Nanobody design against a DUF427 domain-containing protein

The target is a DUF427 domain-containing protein, possibly a single domain of it: MTQTGEKLTIRDARTGRTIAEARADQYQKVEGNWYIDPAAVEQRVLKTTAHEYRCPYKGRCFYVDFEDGGDRTERVAWIYDDPKPGWEHIKGQYGFYAGETAAKFGKTREDARP

The starting nanobody, numbered sequentially along its chain, is: QVQLVESGGGLVQPGGSLRLSCAASGFTLRRYYMGWFRQDPGKEREFVAALFRFSRGTAYADSVKGRFTISRDNAKNTLYLQMNNPKPEDTAVYYCARITITGSISSVSNVDYWGQGTQVTVSS

The predicted pose of the binder on its target:
Amino acid sequence: MTQTGEKLTIRDARTGRTIAEARADQYQKVEGNWYIDPAAVEQRVLKTTAHEYRCPYKGRCFYVDFEDGGDRTERVAWIYDDPKPGWEHIKGQYGFYAGETAAKFGKTREDARP
Amino acid sequence: QVQLVESGGGLVQPGGSLRLSCAASGFTLRRYYMGWFRQDPGKEREFVAALFRFSRGTAYADSVKGRFTISRDNAKNTLYLQMNNPKPEDTAVYYCARITITGSISSVSNVDYWGQGTQVTVSS
């Protein structure tokens, strides 16, 4: 599990391919999940879908799939394009499960700490 | 240790301007989410503005958008709130705050350090 302040690397759990590589200034941890700047995400392997989830606190997000070379993993990430007041800091960032939650859902994984 | 010291409060006329300052010590201001909150007597502190770490952005309460601007000077490790066109409703004690981002940036429960506050009074 990555500690805040370290380099954060997210991989598709099924293929091991890199989804994100973020410096400490390109990500944050909000409510136990990673939120990563688009500049640190390999957007070519991600497809934002029309499948939405409406959080009562943060507002609407859309799920994001991993797609690369015929490989597909659903719901590896999510994005809040218009979050509710108080949540502006996550607008446009890609959300990922972190730590034990990521392991539980099996969609992504972090690189091991050195 | 972490300190936040506000200054620049006082009496201002409607339509005028006033700039609040918050000198930070014990940490590097640009690495943290910083904010301004304000409080009327007998009420809870309310969110005014936030400046995101590493120049990532800002957020404002609807009531101050277009009138107030949050900024910082990294060399002086100082946070500012520029208050243009203040209204009598802006009369309050203004607090500088360091915001943890474990949740909402506008929640007082996510502030880990507060300044002492500075009074702003907008004459009617």

All structures here are models, and every effect on binding is predicted from them rather than measured.

Round 1. Carrying F54D and R56L in CDR2 and G103S and I105F in CDR3, the binder is predicted to bind far more weakly than its parent, the best design so far. In the parent, F54 rests against target D25, while R56 hydrogen-bonds to the D25 backbone and pairs with target D37. G103 and I105 make backbone hydrogen bonds to target H89 and G86, respectively. The variant has no reliable placement. Adding an acid and removing a base beside target aspartates could be costly, but the changes cannot be separated.

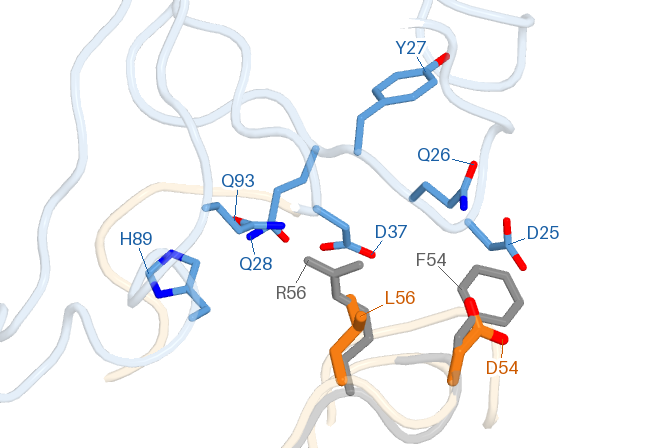
R56L and F54D, laid onto the parent's pose near target D25, Q28 and D37, with old side chains gray, new ones orange and target residues blue. Each close-up shows one of several predicted models, with close polar atoms joined by dashes; the text goes by what most predictions agree on, which may be fewer bonds.

Round 2. With T102S in CDR3, binding is likely on par with the parent, which is kept. Either residue makes the same main-chain hydrogen bond with target E31. That bond does not use the side chain, which probably explains why threonine's methyl group is dispensable.

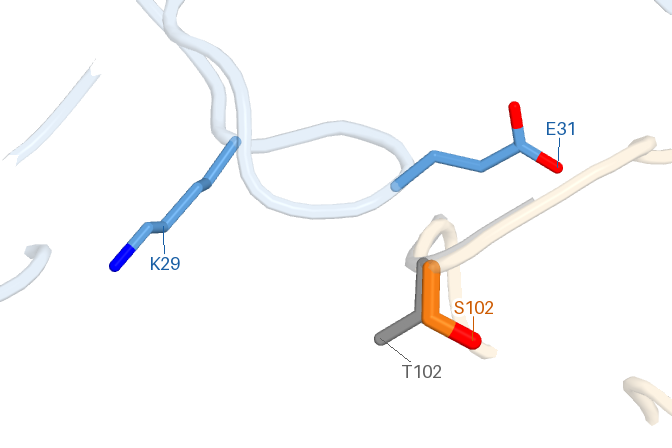
T102S beside target K29 and E31.

Round 3. Upon Y33K in CDR1 and I101V in CDR3, the complex is predicted to form far less readily. Binder Y33 hydrogen-bonds to target Q28 and leans on target H89, and I101 lies against both. Lysine replaces a ring with a flexible, charged chain, and valine shortens its partner. Disturbing both at once may be too much, though the model settles on no pose that could show this.

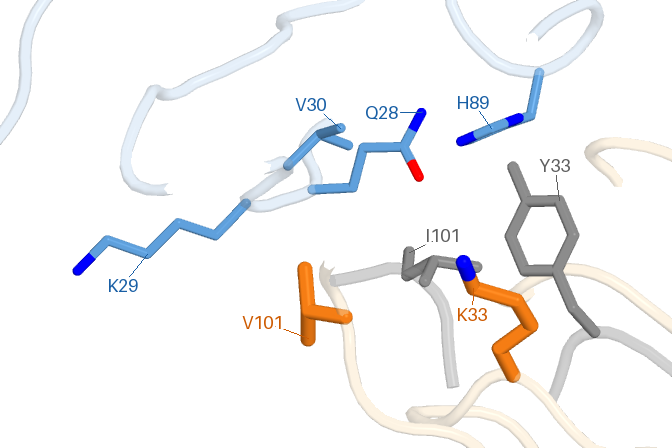
I101V and Y33K with target Q28, K29, V30 and H89.

Round 4. The R56K, A59Y, S104W and I105Y variant is judged a far worse binder in the prediction. Lysine keeps the charge that R56 offers target D37, but with less reach. The other changes put large aromatics where A59 meets target E88, S104 meets G86 and W87, and I105 meets G86 and H89. Crowding is a plausible cause, but no dependable complex emerges.

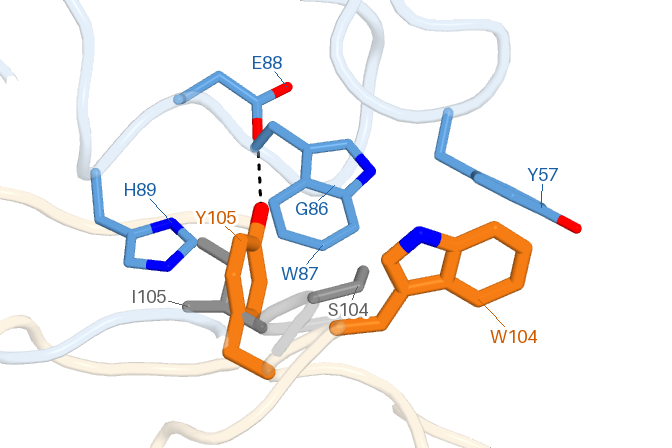
I105Y and S104W among target G86, W87, E88 and H89.

Round 5. With S55K in CDR2 and I101P in CDR3 introduced, predicted affinity rises sharply, and this design becomes the parent. Position 55 has no lasting target contact before or after. I101 lay against target Q28 and H89, whereas P101 stays against H89 and adds a hydrogen bond to it through the backbone. Proline may hold CDR3 in a shape that suits H89, and lysine may suit the acidic surface nearby. Neither is tested alone.

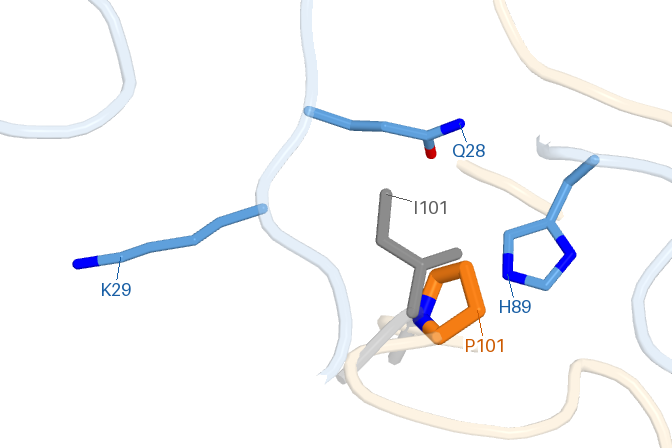
I101P beside target Q28, K29 and H89.

Round 6. Carrying F52T, R56K, A59T and S104W, the binder is expected to interact far more weakly than the parent. Threonine removes the F52 ring that covers target E88 and H89, and a second threonine enlarges A59, also against E88. R56K and S104W recur from round 4, again in a variant that cannot be placed with confidence. They are suspects, but so is the lost ring.

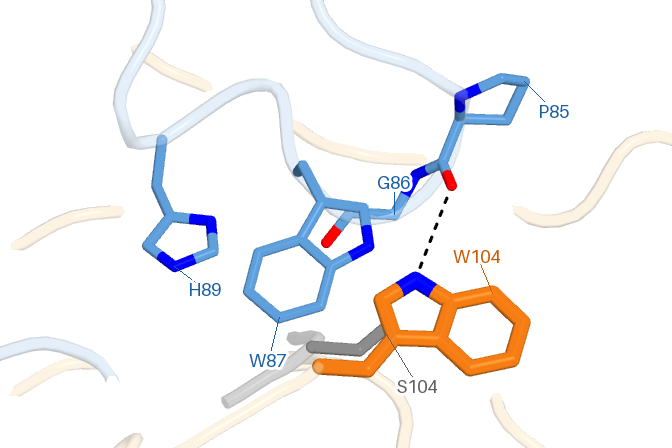
S104W near target P85, G86, W87 and H89.

Round 7. For F54S in CDR2, the prediction is looser binding than the parent's. The phenylalanine lies against target D25, and serine makes no steady contact in its place. The backbone hydrogen bond from binder P101 to target H89 also disappears. As this is a single change, it suggests that the ring both covers target surface and helps seat the binder as a whole.

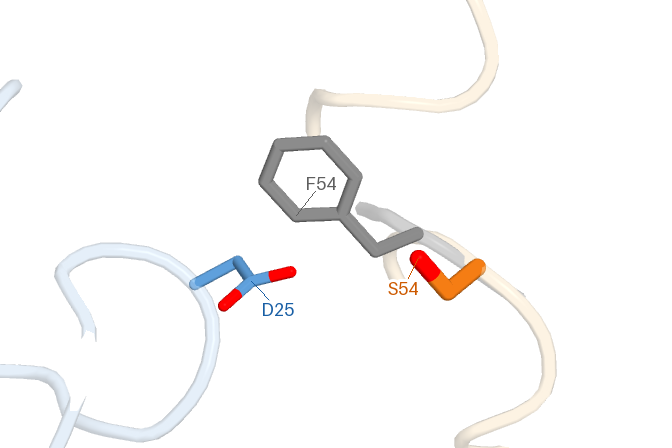
F54S beside target D25.

Round 8. Upon G103L in CDR3, the modelled complex forms less readily. Leucine keeps the backbone hydrogen bond that glycine makes to target H89, but binder P101 loses its own bond to that histidine. Glycine allows tight approaches and backbone angles that other residues find costly, so a side chain here probably distorts the loop.

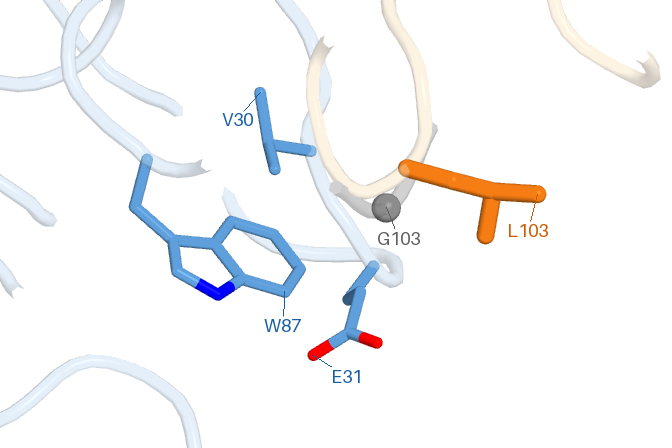
G103L with target V30, E31 and W87.

Round 9. The P101I and I105L variant is predicted to bind far worse than the parent. Back as isoleucine, residue 101 touches target Q28 and gives up both its hydrogen bond and its packing with H89. L105 keeps the main-chain bond with target G86 and the contact with H89, but no longer nestles against G86. K55 is still present, so the result fits a real contribution from proline, although I105L may share the blame.

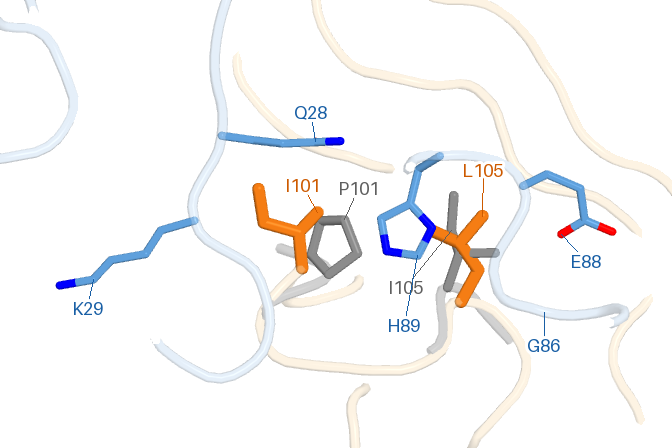
P101I and I105L with target Q28, G86, E88 and H89.

Round 10. With S106R introduced in CDR3, computed affinity rises, and the variant becomes the parent. Serine only grazes target G86. Arginine lies along target P85 and G86 and forms a salt bridge with E88, while binder S104 also settles against G86. The gain belongs to this change, probably because a long side chain can cover the target loop and still bring its charge to the helical glutamate.

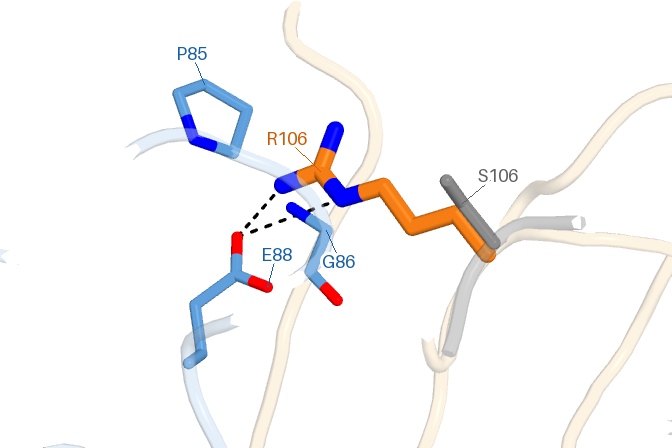
S106R with target P85, G86 and E88.

Round 11. Carrying R53N in CDR2 and I105F in CDR3, the binder makes a far weaker predicted interaction. R53 lies against target D25 and hydrogen-bonds to the backbone of Y27, and the shorter asparagine does neither. F105 keeps its main-chain bond with target G86 and spreads over G86, W87, E88 and H89, yet binder P101 no longer rests against H89. Touching more residues does not rescue the design: the ring may displace P101, the arginine may be missed, or both.

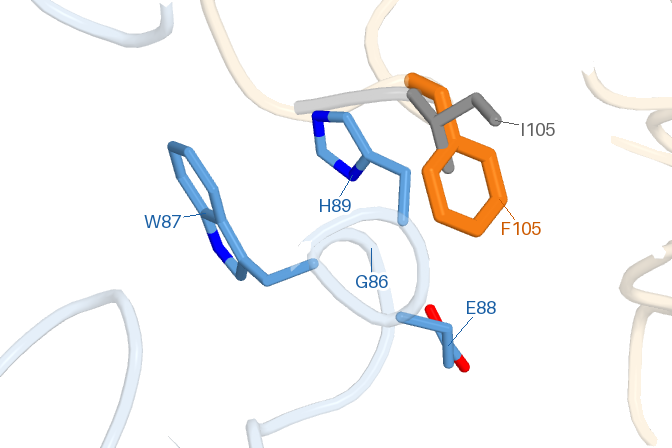
I105F against target G86, W87, E88 and H89.

Round 12. With L29I and Y33P in CDR1, R56D in CDR2 and T102S in CDR3, binding is likely tighter, and all are carried forward. Residue 29 stays off the target, and S102 keeps the main-chain bond with target E31. P33 gives up tyrosine's contacts with target Q28 and H89, and D56 gives up arginine's with D25 and D37. Binder R53 takes over the latter role: it leaves the target Y27 backbone, hydrogen-bonds to that of D25, lies against Q26 and pairs with D37. Binder F54 leaves D25, and P101 loses its packing with H89. The rearranged CDR2 may fit better, but no single change can be credited.

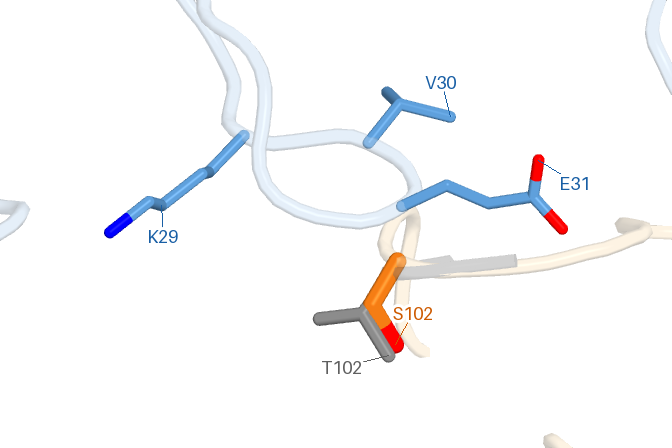
T102S beside target K29, V30 and E31.

Round 13. Upon S102T, the complex is predicted to form about as readily, so the parent keeps its serine. The main-chain bond with target E31 is unchanged. This mirrors round 2 and suggests that T102S contributes little to the gain in round 12.

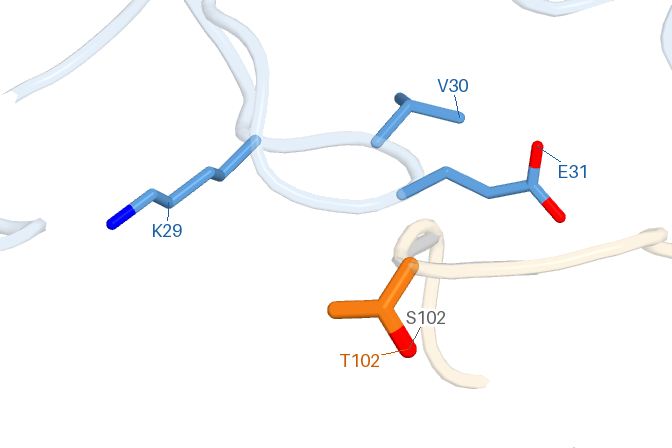
S102T beside target K29, V30 and E31.

Round 14. The G103L variant of the current parent is judged a worse binder in the model. Leucine now reaches target W87, but loses the backbone hydrogen bond that glycine makes to H89. Here, as in round 8, leucine costs a bond to that histidine, and the new hydrophobic contact apparently does not compensate.

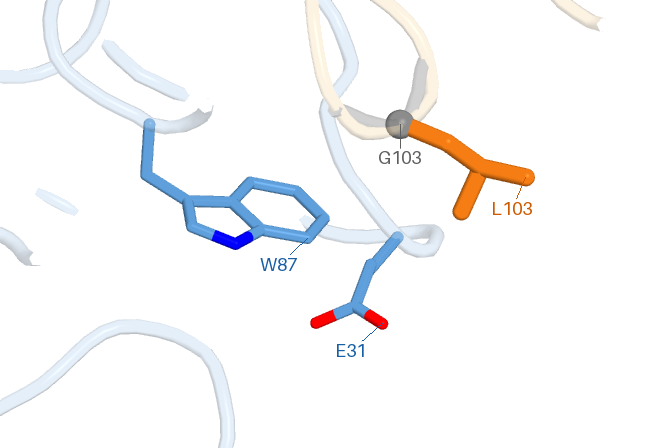
G103L with target E31 and W87.

Round 15. With R53Q, P101L, S104K and I105F introduced, predicted affinity falls steeply. Glutamine cannot reproduce the salt bridge from R53 to target D37, and leucine frees the backbone where P101 meets target Q28 and H89. Lysine and phenylalanine add bulk where S104 and I105 sit against target G86. Any of these could matter, and the variant's pose is too uncertain to say which.

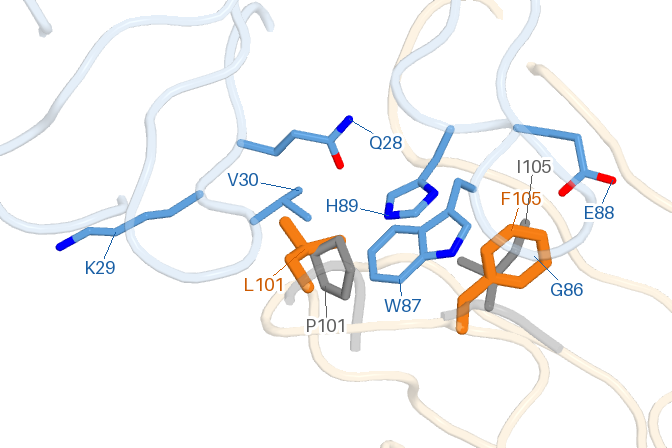
I105F and P101L with target Q28, G86, W87 and H89.

Round 16. Carrying G103S, S104A, I105K and R106K, the binder is expected to hold the target far more weakly. These consecutive CDR3 residues follow the target from P85 to H89. The changes remove glycine's freedom and serine's hydroxyl, put a charge where isoleucine meets G86 and H89, and shorten the partner of E88. No convincing pose results, so a poorer fit along this stretch remains an inference.

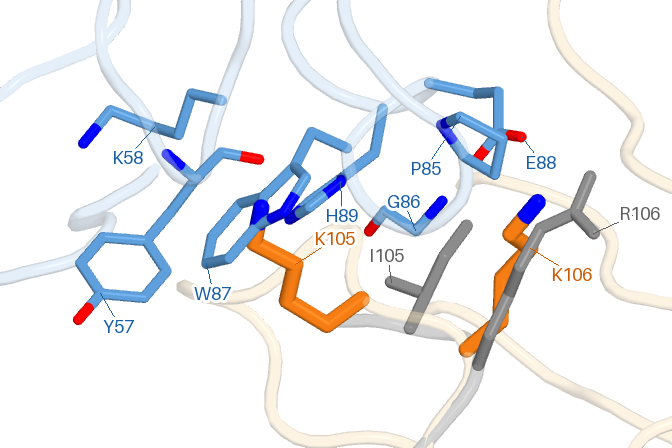
I105K and R106K, laid onto the parent's pose beside target P85, G86, E88 and H89.

Round 17. For R30Y and R31Y in CDR1, A59G and S102W, the prediction is far looser binding. Both arginines brush target D25, R31 also A24, and neither tyrosine keeps a steady contact. G59 scarcely reaches target E88, while W102 retains the main-chain bond with E31. Binder R53 loses its contacts with D25 and Q26. In exchange, F54 returns to D25, K55 pairs with target D37 and S104 hydrogen-bonds to the G86 backbone. The displaced R53 and reduced positive charge may outweigh these gains, but the contacts do not settle it.

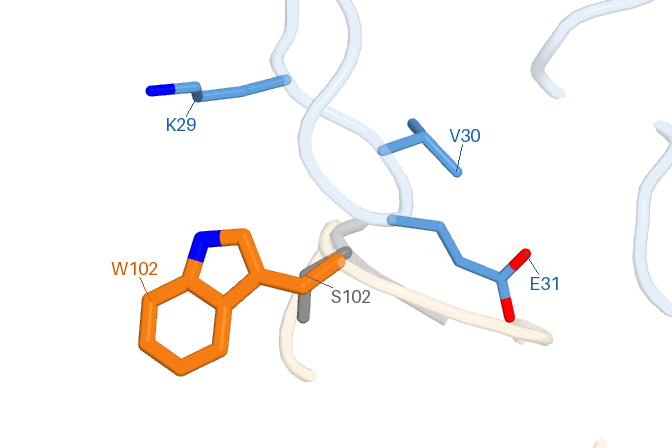
S102W beside target K29, V30 and E31.

Round 18. Upon F52Q, R53T, F54Q and R106L, the modelled complex forms far less readily. In the parent, F52 covers target E88 and H89, and F54 now sits among target D37, P38, G92 and Q93. R53 and R106 pair with D37 and E88, respectively. Removing both rings and both charges probably leaves too little to hold the binder, and the model finds no trustworthy placement.

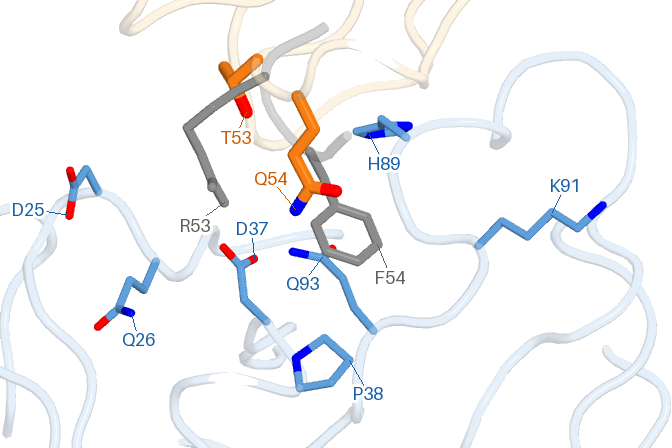
F54Q and R53T, laid onto the parent's pose near target D25, Q26, D37, P38 and Q93.

Round 19. The P101K and G103W variant is predicted to bind far worse than the parent. Both original residues hydrogen-bond to target H89 through the backbone. Lysine removes proline's constraint, and tryptophan puts the largest side chain where even leucine is unfavorable. A misshapen CDR3 is plausible, though no clear pose is available to confirm it.

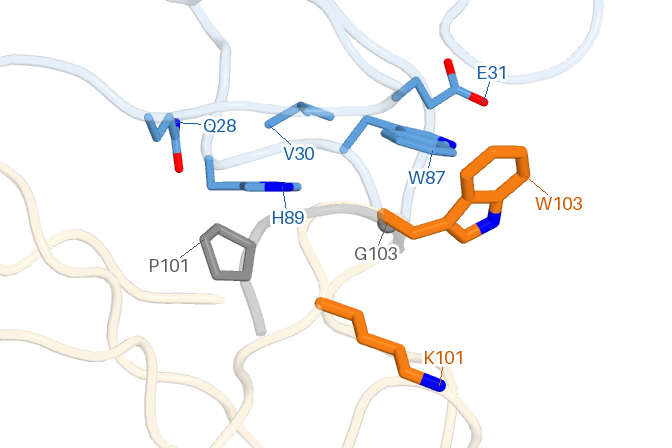
G103W and P101K with target Q28, E31, W87 and H89.

The best design is the one from round 12. It carries L29I, Y33P, S55K, R56D, I101P, T102S and S106R, has a confidently modelled interface, and is predicted to bind far better than the start.

Its sequence is: QVQLVESGGGLVQPGGSLRLSCAASGFTIRRYPMGWFRQDPGKEREFVAALFRFKDGTAYADSVKGRFTISRDNAKNTLYLQMNNPKPEDTAVYYCARITPSGSIRSVSNVDYWGQGTQVTVSS

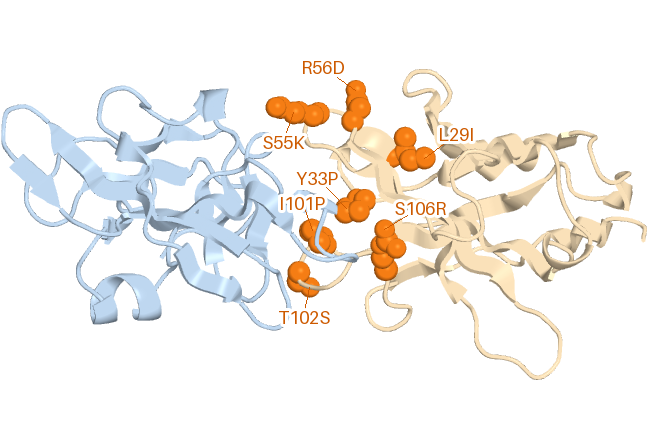
The whole final complex, with the target pale blue, the binder pale orange and side chains that differ from the start as orange spheres.

Against this target, the predictions favor a CDR3 that brings its backbone close to target E31, G86 and H89. That means proline at binder position 101, serine or threonine at 102 and glycine at 103, followed by a small serine at 104 and isoleucine at 105. Position 106 benefits from arginine, which lies along target P85 and G86 and pairs with E88.

In CDR2, they favor arginine at 53 for target D25 and D37, flanked by phenylalanines: F52 over target E88 and H89, and F54 against D37, P38, G92 and Q93. A small alanine at 59 also meets E88. The starting contacts of Y33 and R56 can be given up, at least together and with R53 taking over D37.

The clearest things to avoid are leucine at 103 and serine at 54, each of which lowers predicted binding alone. Replacing F52, R53, P101, S104 or I105, or removing the CDR1 arginines, also fares badly, but only in combination with other changes, so those cautions are less certain. Added bulk in CDR3 is not favored merely because it touches more target, especially when it disturbs the contacts with H89.